The starting design is a 113-residue nanobody directed at C-X-C motif chemokine 2. All structures and outcomes described here are computed, and none has been measured.

Target: MARATLSAAPSNPRLLRVALLLLLLVAASRRAAGAPLATELRCQCLQTLQGIHLKNIQSVKVKSPGPHCAQTEVIATLKNGQKACLNPASPMVKKIIEKMLKNGKSN

Starting nanobody: DVQLVESGGGLVQPGGSLRLSCAASESISRFFLMAWYRQGPGEQRELVAVIYDDGSTRYADSVKGRFTISRDNAKNMVYLLMSNLRPEDTAVYYCNRGSYSPWGQGTQVTVSS

Predicted starting complex, target first:
């Protein structure tokens, strides 16, 4: 546990505040990079959309939970080649998956 | 690879009922969905029913009200209860987890008087 001292010493208090800000920025950067949980370090999807226009979707991939990611991941490949992560619990996403299953574009 | 083995098909008269079973070689509790498909003579394989991990279900319009998909995670089984069968339901029925994983051999359902 770091001992945060806000002592009155002039150079120490400013250096301590700058050091605390730098530590907070480093911690935020690590969270933004997805470093904190071992099971989530290997997940492909850090954020998900509730849906996307079906006309833009080429295919979807449903990844089951496994040793490296405890969550179901739904990854759409868009017709422009980009990937998008979709929320598996969303009713709109389920309808997208069903459409792709009918067309053989889910894996 | 998960192995899926379908069973329970047979010859049945129109209006009859059958229950198909799908046995999985590994736990189905971690699968986001399980699905039944069917392929009639000379036709492409079509989606019949889906059951999600939250228990919600969806059906093709042609089977709504007649077919029921269910699962038993403890027994590692997925079922398709088919009621009020019609000649058009004649097909080989397959279960799958909605991926490009290998298809099983399927189970034949023949509805004929």
């Amino acid at each position: 546990m770091a001992r945060a001292t806000l002592s009155a010493a002039p150079s120490n208090p400013r250096l301590l505040r700058v050091a605390l800000l730098l530590l907070l920025l480093v911690a935020a950067s690590r969270r933004a990079a997805g470093a904190p949980l071992a099971t989530e370090l290997r997940c492909q999807c850090l954020q998900t959309l509730q849906g996307i226009h079906l006309k833009n979707i080429q295919s979807v991939k449903v990844k089951s939970p496994g040793p490296h990611c405890a969550q179901t991941e739904v990854i759409a490949t868009l017709k422009n080649g980009q990937k998008a992560c979709l929320n598996p619990a969303s009713p709109m996403v389920k309808k997208i998956i069903e459409k792709m299953l009918k067309n053989g574009k889910s894996n | 690879d998960v192995q899926l083995v379908e069973s329970g098909g047979g010859l049945v008269q129109p209006g009859g009922s059958l229950r198909l079973s799908c046995a999985a070689s590994e736990s189905i509790s971690r699968f986001f969905l399980m699905a039944w498909y069917r392929q009639g003579p000379g036709e492409q394989r079509e989606l019949v029913a889906v059951i999600y991990d939250d228990g919600s279900t969806r059906y093709a319009d042609s089977v709504k009200g007649r077919f029921t998909i269910s699962r038993d995670n403890a027994k590692n089984m997925v079922y398709l209860l088919m009621s009020n069968l019609r000649p058009e339901d004649t097909a080989v029925y397959y279960c799958n987890r909605g991926s490009y994983s290998p298809w099983g051999q399927g189970t034949q359902v023949t509805v004929s008087s």

Residues are numbered sequentially along each chain, not by an antibody scheme. The nanobody lies against a target helix running through Lys94, Ile97, Glu98, Leu101 and Lys102. CDR2 meets Lys94 and Glu98, with binder Asp54 forming a salt bridge to Lys94, and framework Leu47 rests on Lys102. CDR1 covers Leu101 and a largely nonpolar patch beside the helix, while CDR3 reaches target Ser64 and the C-terminal tail. Each round mutates the parent, the best design so far.

Round 1 introduces R30K/Y52I. Binder Arg30 grazes target Ser64 and Pro65, while Tyr52 packs against Lys94 and Glu98 and hydrogen-bonds to Glu98 and the Lys94 backbone. Predicted affinity falls sharply. No reliable pose emerges, perhaps because isoleucine cannot supply the tyrosine's hydrogen bonds, although the two mutations are not separated here.

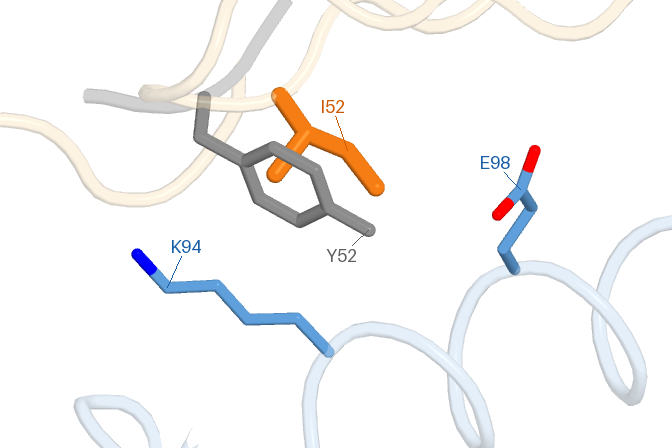
Y52I beside target Lys94 and Glu98, with the old side chain gray, the new one orange and target residues blue. These views use one predicted model apiece and draw its polar contacts as dashes; the text goes by what most predictions agree on, which may be fewer bonds.

Round 2 applies Y52R alone, replacing the same ring against target Lys94 and Glu98. Set against the parent, the variant is far inferior in modelled binding. It cannot be placed with confidence. Arginine might pair with Glu98, but it lacks the phenol ring and would bring positive charge near Lys94.

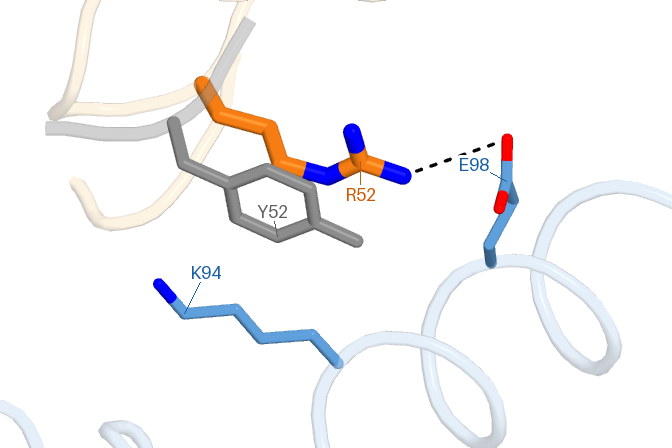
Y52R with target Lys94 and Glu98.

Round 3 makes F32Y, where binder Phe32 packs against target Val62, Thr72, Pro88 and Ile97. The variant is expected to bind more tightly and becomes the parent. Tyr32 keeps all this packing and adds a hydrogen bond to the Pro88 backbone. The hydroxyl probably anchors a ring that already fits the patch.

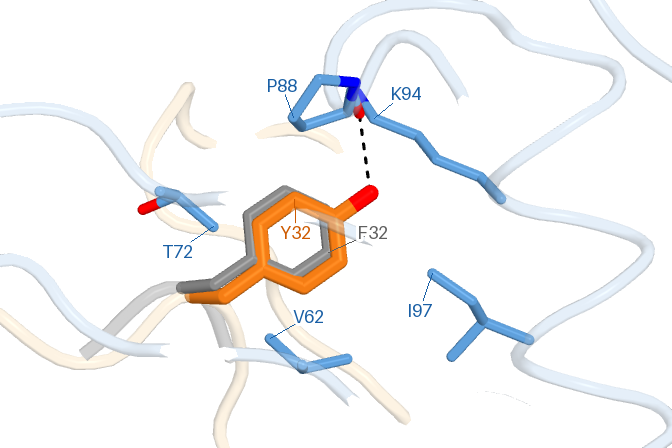
F32Y among target Val62, Thr72, Pro88, Lys94 and Ile97.

Round 4 combines R58H/G98H/Y100W. Binder Arg58 forms a salt bridge with target Glu98, the Gly98 backbone hydrogen-bonds to Ser106, and Tyr100 bonds to the Gly104 backbone while packing on Ser106 and Asn107. Predicted affinity rises, and all three mutations are carried forward. His58 still lies against Glu98 and His98 meets Val62, but Trp100 finds no stable contact and binder Arg97 loses its bond to Ser64. With so many polar interactions gone, the contacts do not explain the gain.

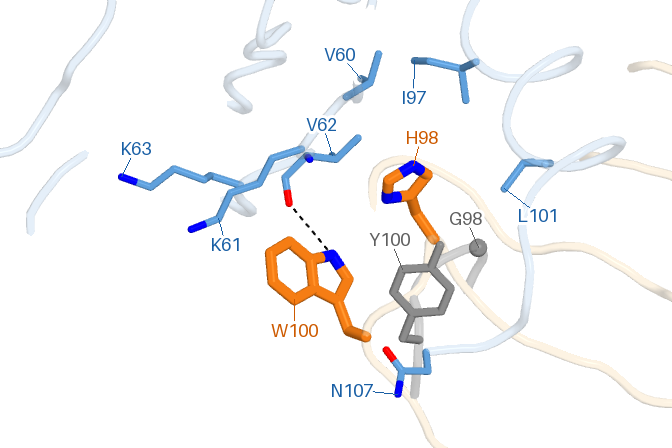
G98H and Y100W with nearby target residues, including Val62, Leu101 and Asn107.

Round 5 tests Y52G/S56V. Binder Tyr52 bridges target Lys94 and Glu98, and Ser56 hydrogen-bonds to Lys94. Computed binding is far inferior to the parent's, and the model settles on no dependable pose. Removing the ring and both hydroxyls probably leaves CDR2 with little hold on the helix.

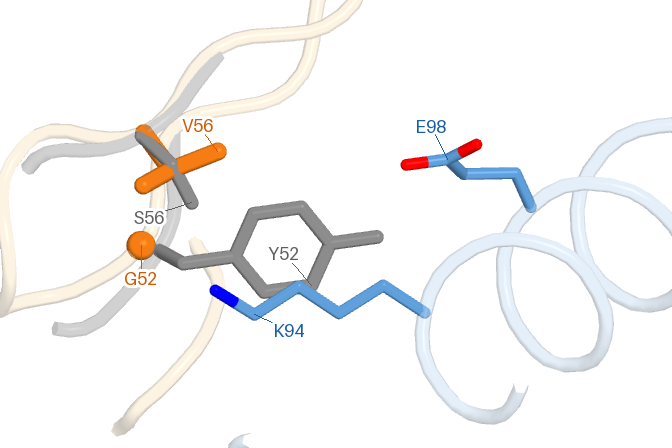
Y52G/S56V, overlaid on the parent's pose, with target Lys94 and Glu98.

Round 6 introduces W100K/S101G at two binder positions that have no stable target contact. The variant is predicted to bind more tightly and replaces the parent. Lys100 only brushes target Gly104, Ser106 and Asn107, and Gly101 makes no lasting contact. Around them, however, binder Arg97 regains its bond to Ser64, His98 moves from Val62 to Asn107, and Ser99 packs against Leu101. Shedding an idle bulky ring and adding flexibility may let CDR3 settle, though neither mutation can be credited alone.

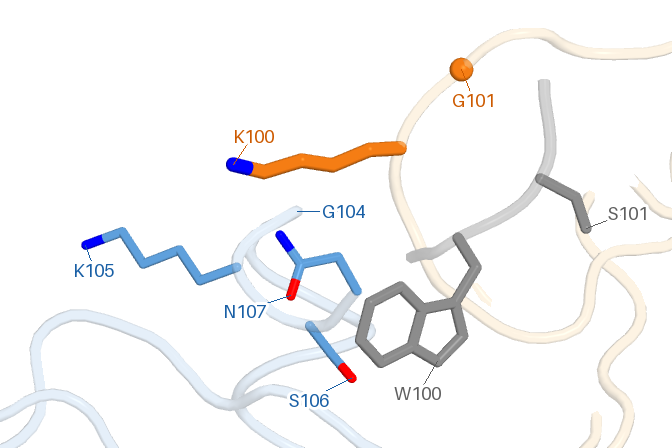
W100K/S101G, with the earlier binder overlaid on the new pose, beside target Gly104, Lys105, Ser106 and Asn107.

Round 7 makes R30V, where binder Arg30 skims target Ser64 and Pro65. Predicted affinity holds about level, and the parent is retained. Val30 touches the same residues just as lightly, suggesting that this edge position needs neither length nor charge.

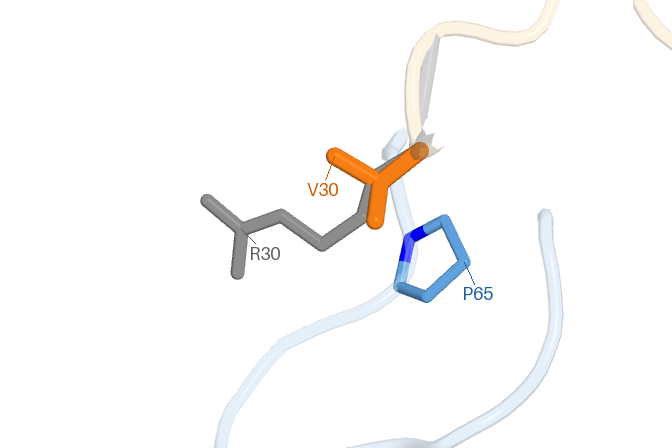
R30V next to target Pro65.

Round 8 tests Y32Q. Binder Tyr32 covers target Val62, Thr72, Pro88 and Ile97 and bonds to the Pro88 backbone. Modelled binding is far inferior to the parent's. Gln32 keeps only Val62 and Thr72, so a slim polar side chain appears unable to span the patch as a ring does.

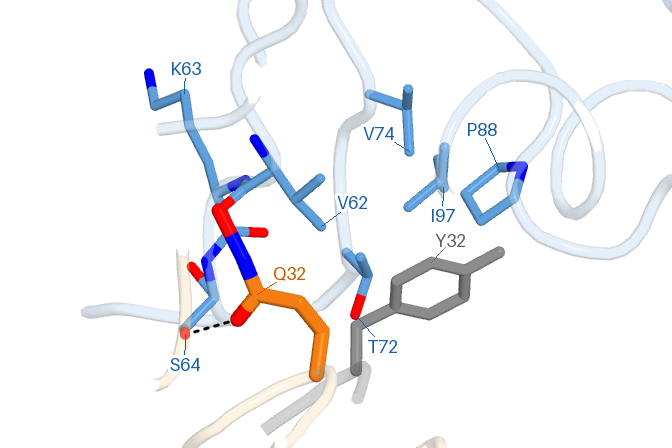
Y32Q with the target surface around Val62, Thr72, Pro88 and Ile97.

Round 9 combines L33S/Y52I/R97E. Binder Leu33 packs on target Leu101, Tyr52 engages Lys94 and Glu98, and Arg97 hydrogen-bonds to Ser64. The variant is expected to bind far less tightly, and its placement is uncertain. All three CDRs are altered, so the cause cannot be assigned, although replacing Tyr52 was enough in round 2.

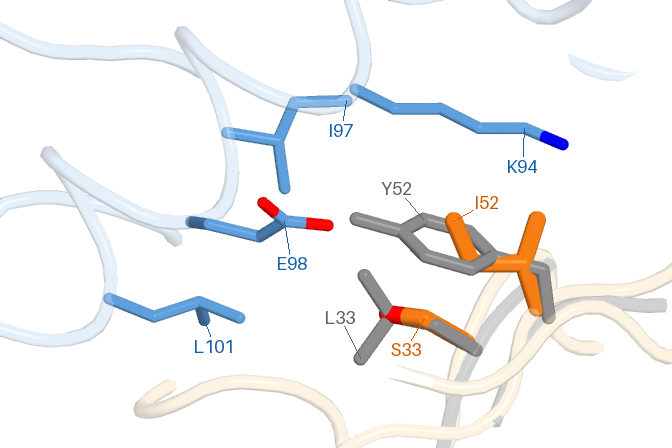
L33S and Y52I, overlaid on the parent's pose, with target Lys94, Ile97, Glu98 and Leu101.

Round 10 makes H58D. In the current parent, binder His58 both packs against and hydrogen-bonds to target Glu98. Predicted affinity falls. Asp58 keeps the packing but loses the bond and sets one carboxylate near another. Repulsion is the likely cost, which arginine and histidine both avoid.

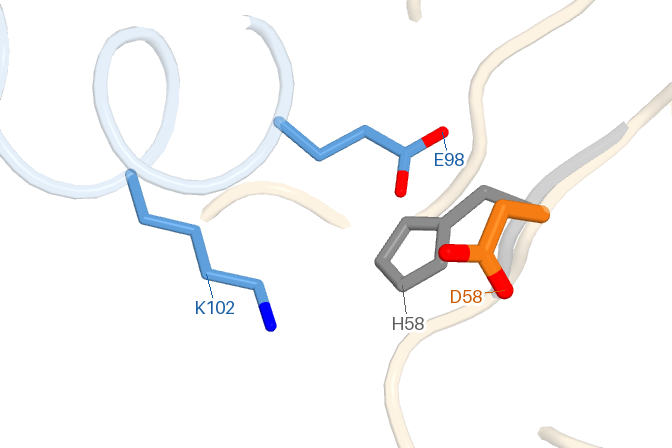
H58D with target Glu98 and Lys102.

Round 11 introduces L33F/Y52H, replacing the binder leucine on target Leu101 and the tyrosine on Lys94 and Glu98. Against the parent, computed binding is far inferior. The nanobody adopts a different pose, with Phe33 against target Leu49, Ile52, Leu78, Gln82, Lys83 and Ala84 and bonded through its backbone to Gln82. His52 merely grazes target Gly51 and Ile52. The move suggests that these rings, at least together, fit the original site poorly.

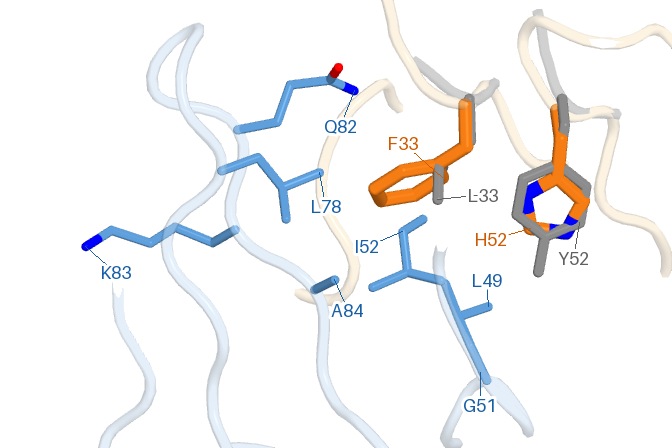
L33F/Y52H, with the earlier binder overlaid on the new pose, near target Leu49, Gly51, Ile52, Leu78 and Gln82.

Round 12 tests R97K/S99D. Binder Arg97 bonds to target Ser64, while Ser99 packs on Leu101 and Gly104 and hydrogen-bonds to the Ser106 backbone. The variant is predicted to bind less tightly. Lys97 makes no stable contact, whereas Asp99 bonds to the backbone of Gly104, Lys105 and Ser106, and binder Lys100 gains a bond to Gly104. These additions to a probably mobile tail may be worth less than the lost link to Ser64.

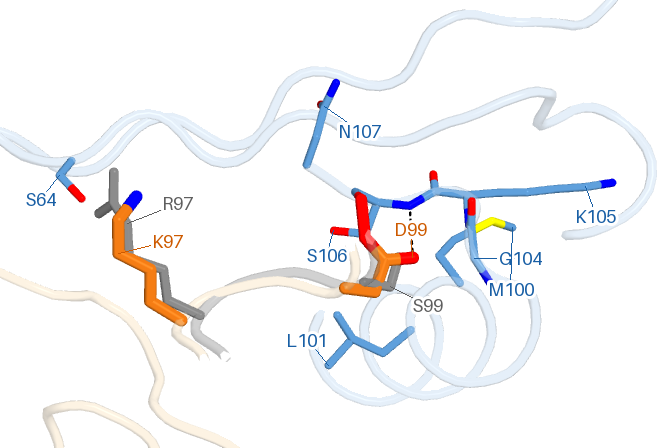
R97K/S99D with target Ser64, Leu101 and the tail from Gly104 to Asn107.

Round 13 makes Y32E, at the binder ring that spans target Val62, Thr72, Pro88 and Ile97. Predicted affinity drops steeply. Glu32 gains a backbone hydrogen bond to Ser64 but, like glutamine, gives up Pro88 and Ile97. Placing a charge on this nonpolar surface may add to the penalty.

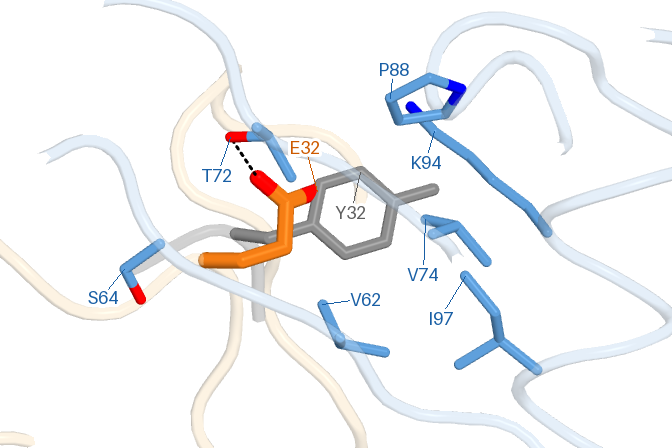
Y32E with target Val62, Ser64, Thr72, Pro88 and Ile97.

Round 14 combines Y32D/D53L/S56A. Binder Tyr32 fills the same patch, Asp53 lightly touches target Thr72, and Ser56 bonds to Lys94. Modelled binding is far inferior to the parent's. Asp32 mirrors the contacts of glutamate, Leu53 finds no stable partner, and Ala56 only packs on Lys94. Binder Arg30, Val50 and Tyr52 pick up contacts with Ser64, Leu101 and Ile97, respectively, but these apparently cannot compensate. Loss of the ring is a likely contributor, given rounds 8 and 13.

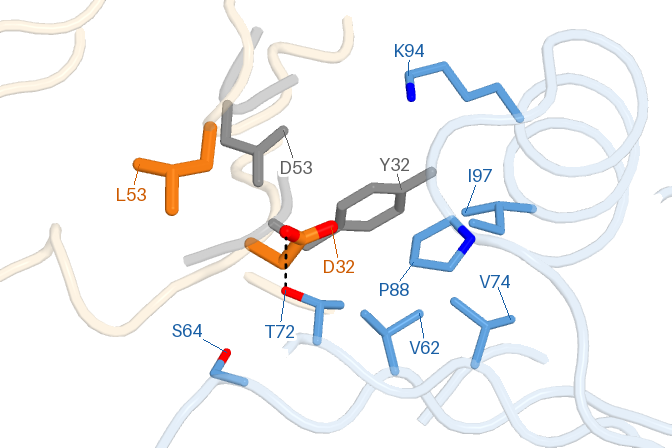
Y32D and D53L with target Val62, Ser64, Thr72, Pro88 and Ile97.

Round 15 applies S99D alone, replacing the binder serine that touches target Leu101 and Gly104 and bonds to Ser106. The variant is expected to bind less tightly. Asp99 keeps the packing but exchanges the Ser106 bonds for one to the Gly104 backbone, and binder Arg97 loses Ser64. Aspartate may therefore unsettle CDR3 by itself, so the decline in round 12 need not reflect R97K.

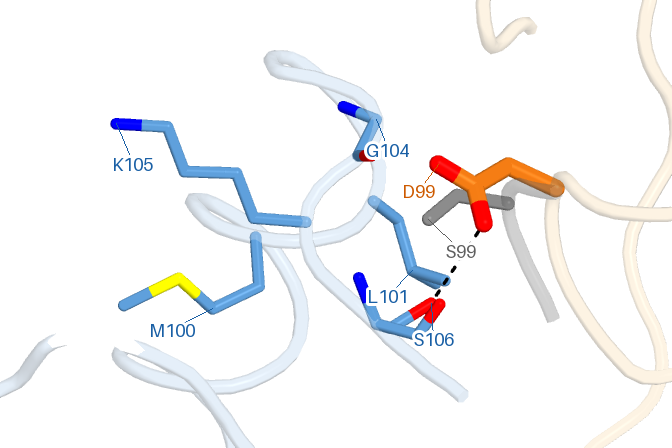
S99D with target Met100, Leu101, Gly104, Lys105 and Ser106.

Round 16 makes L33Q, where binder Leu33 rests on target Leu101. Predicted affinity falls sharply, and no trustworthy pose is obtained. Glutamine is of similar size but polar, so this spot probably depends on a close hydrophobic fit.

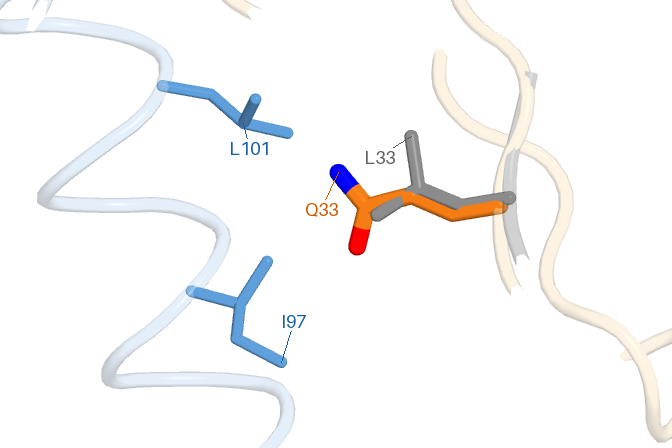
L33Q, overlaid on the parent's pose, with target Ile97 and Leu101.

The best design overall is the parent from round 6, which carries F32Y/R58H/G98H/Y100K/S101G relative to the start. Its interface is modelled with confidence, and its predicted binding is far stronger than that of the starting nanobody.

Final nanobody: DVQLVESGGGLVQPGGSLRLSCAASESISRFYLMAWYRQGPGEQRELVAVIYDDGSTHYADSVKGRFTISRDNAKNMVYLLMSNLRPEDTAVYYCNRHSKGPWGQGTQVTVSS

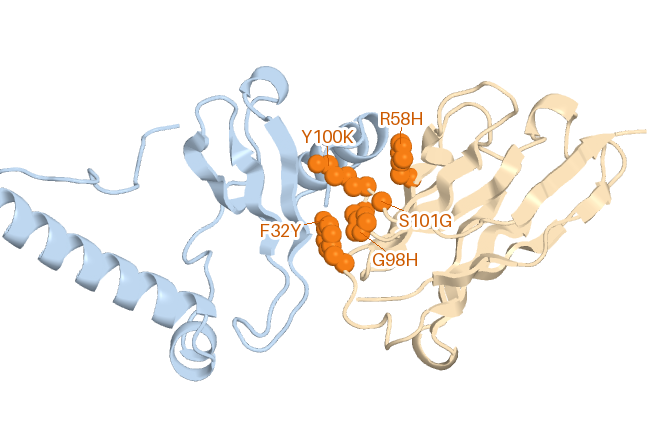
The final complex, with the target pale blue, the binder pale orange and side chains that differ from the start as orange spheres.

The predictions favor an interface carried by binder positions 32, 33 and 52. Position 32 calls for an aromatic ring over target Val62, Thr72, Pro88 and Ile97, preferably tyrosine for its bond to the Pro88 backbone. Position 33 favors leucine against target Leu101, and position 52 favors tyrosine across target Lys94 and Glu98. Binder Asp54, Ser56 and His58 provide polar partners for those two charged residues, though their individual benefits are not established. In CDR3, the favored arrangement has Ser99 along the target's tail, Arg97 reaching target Ser64, and the His98, Lys100 and Gly101 combination. Position 30 tolerates valine.

The same predictions argue against glutamine or acidic residues at 32, polar residues at 33, replacement of Tyr52, and aspartate at 58 or 99. Extra hydrogen bonds to the tail do not by themselves improve predicted binding.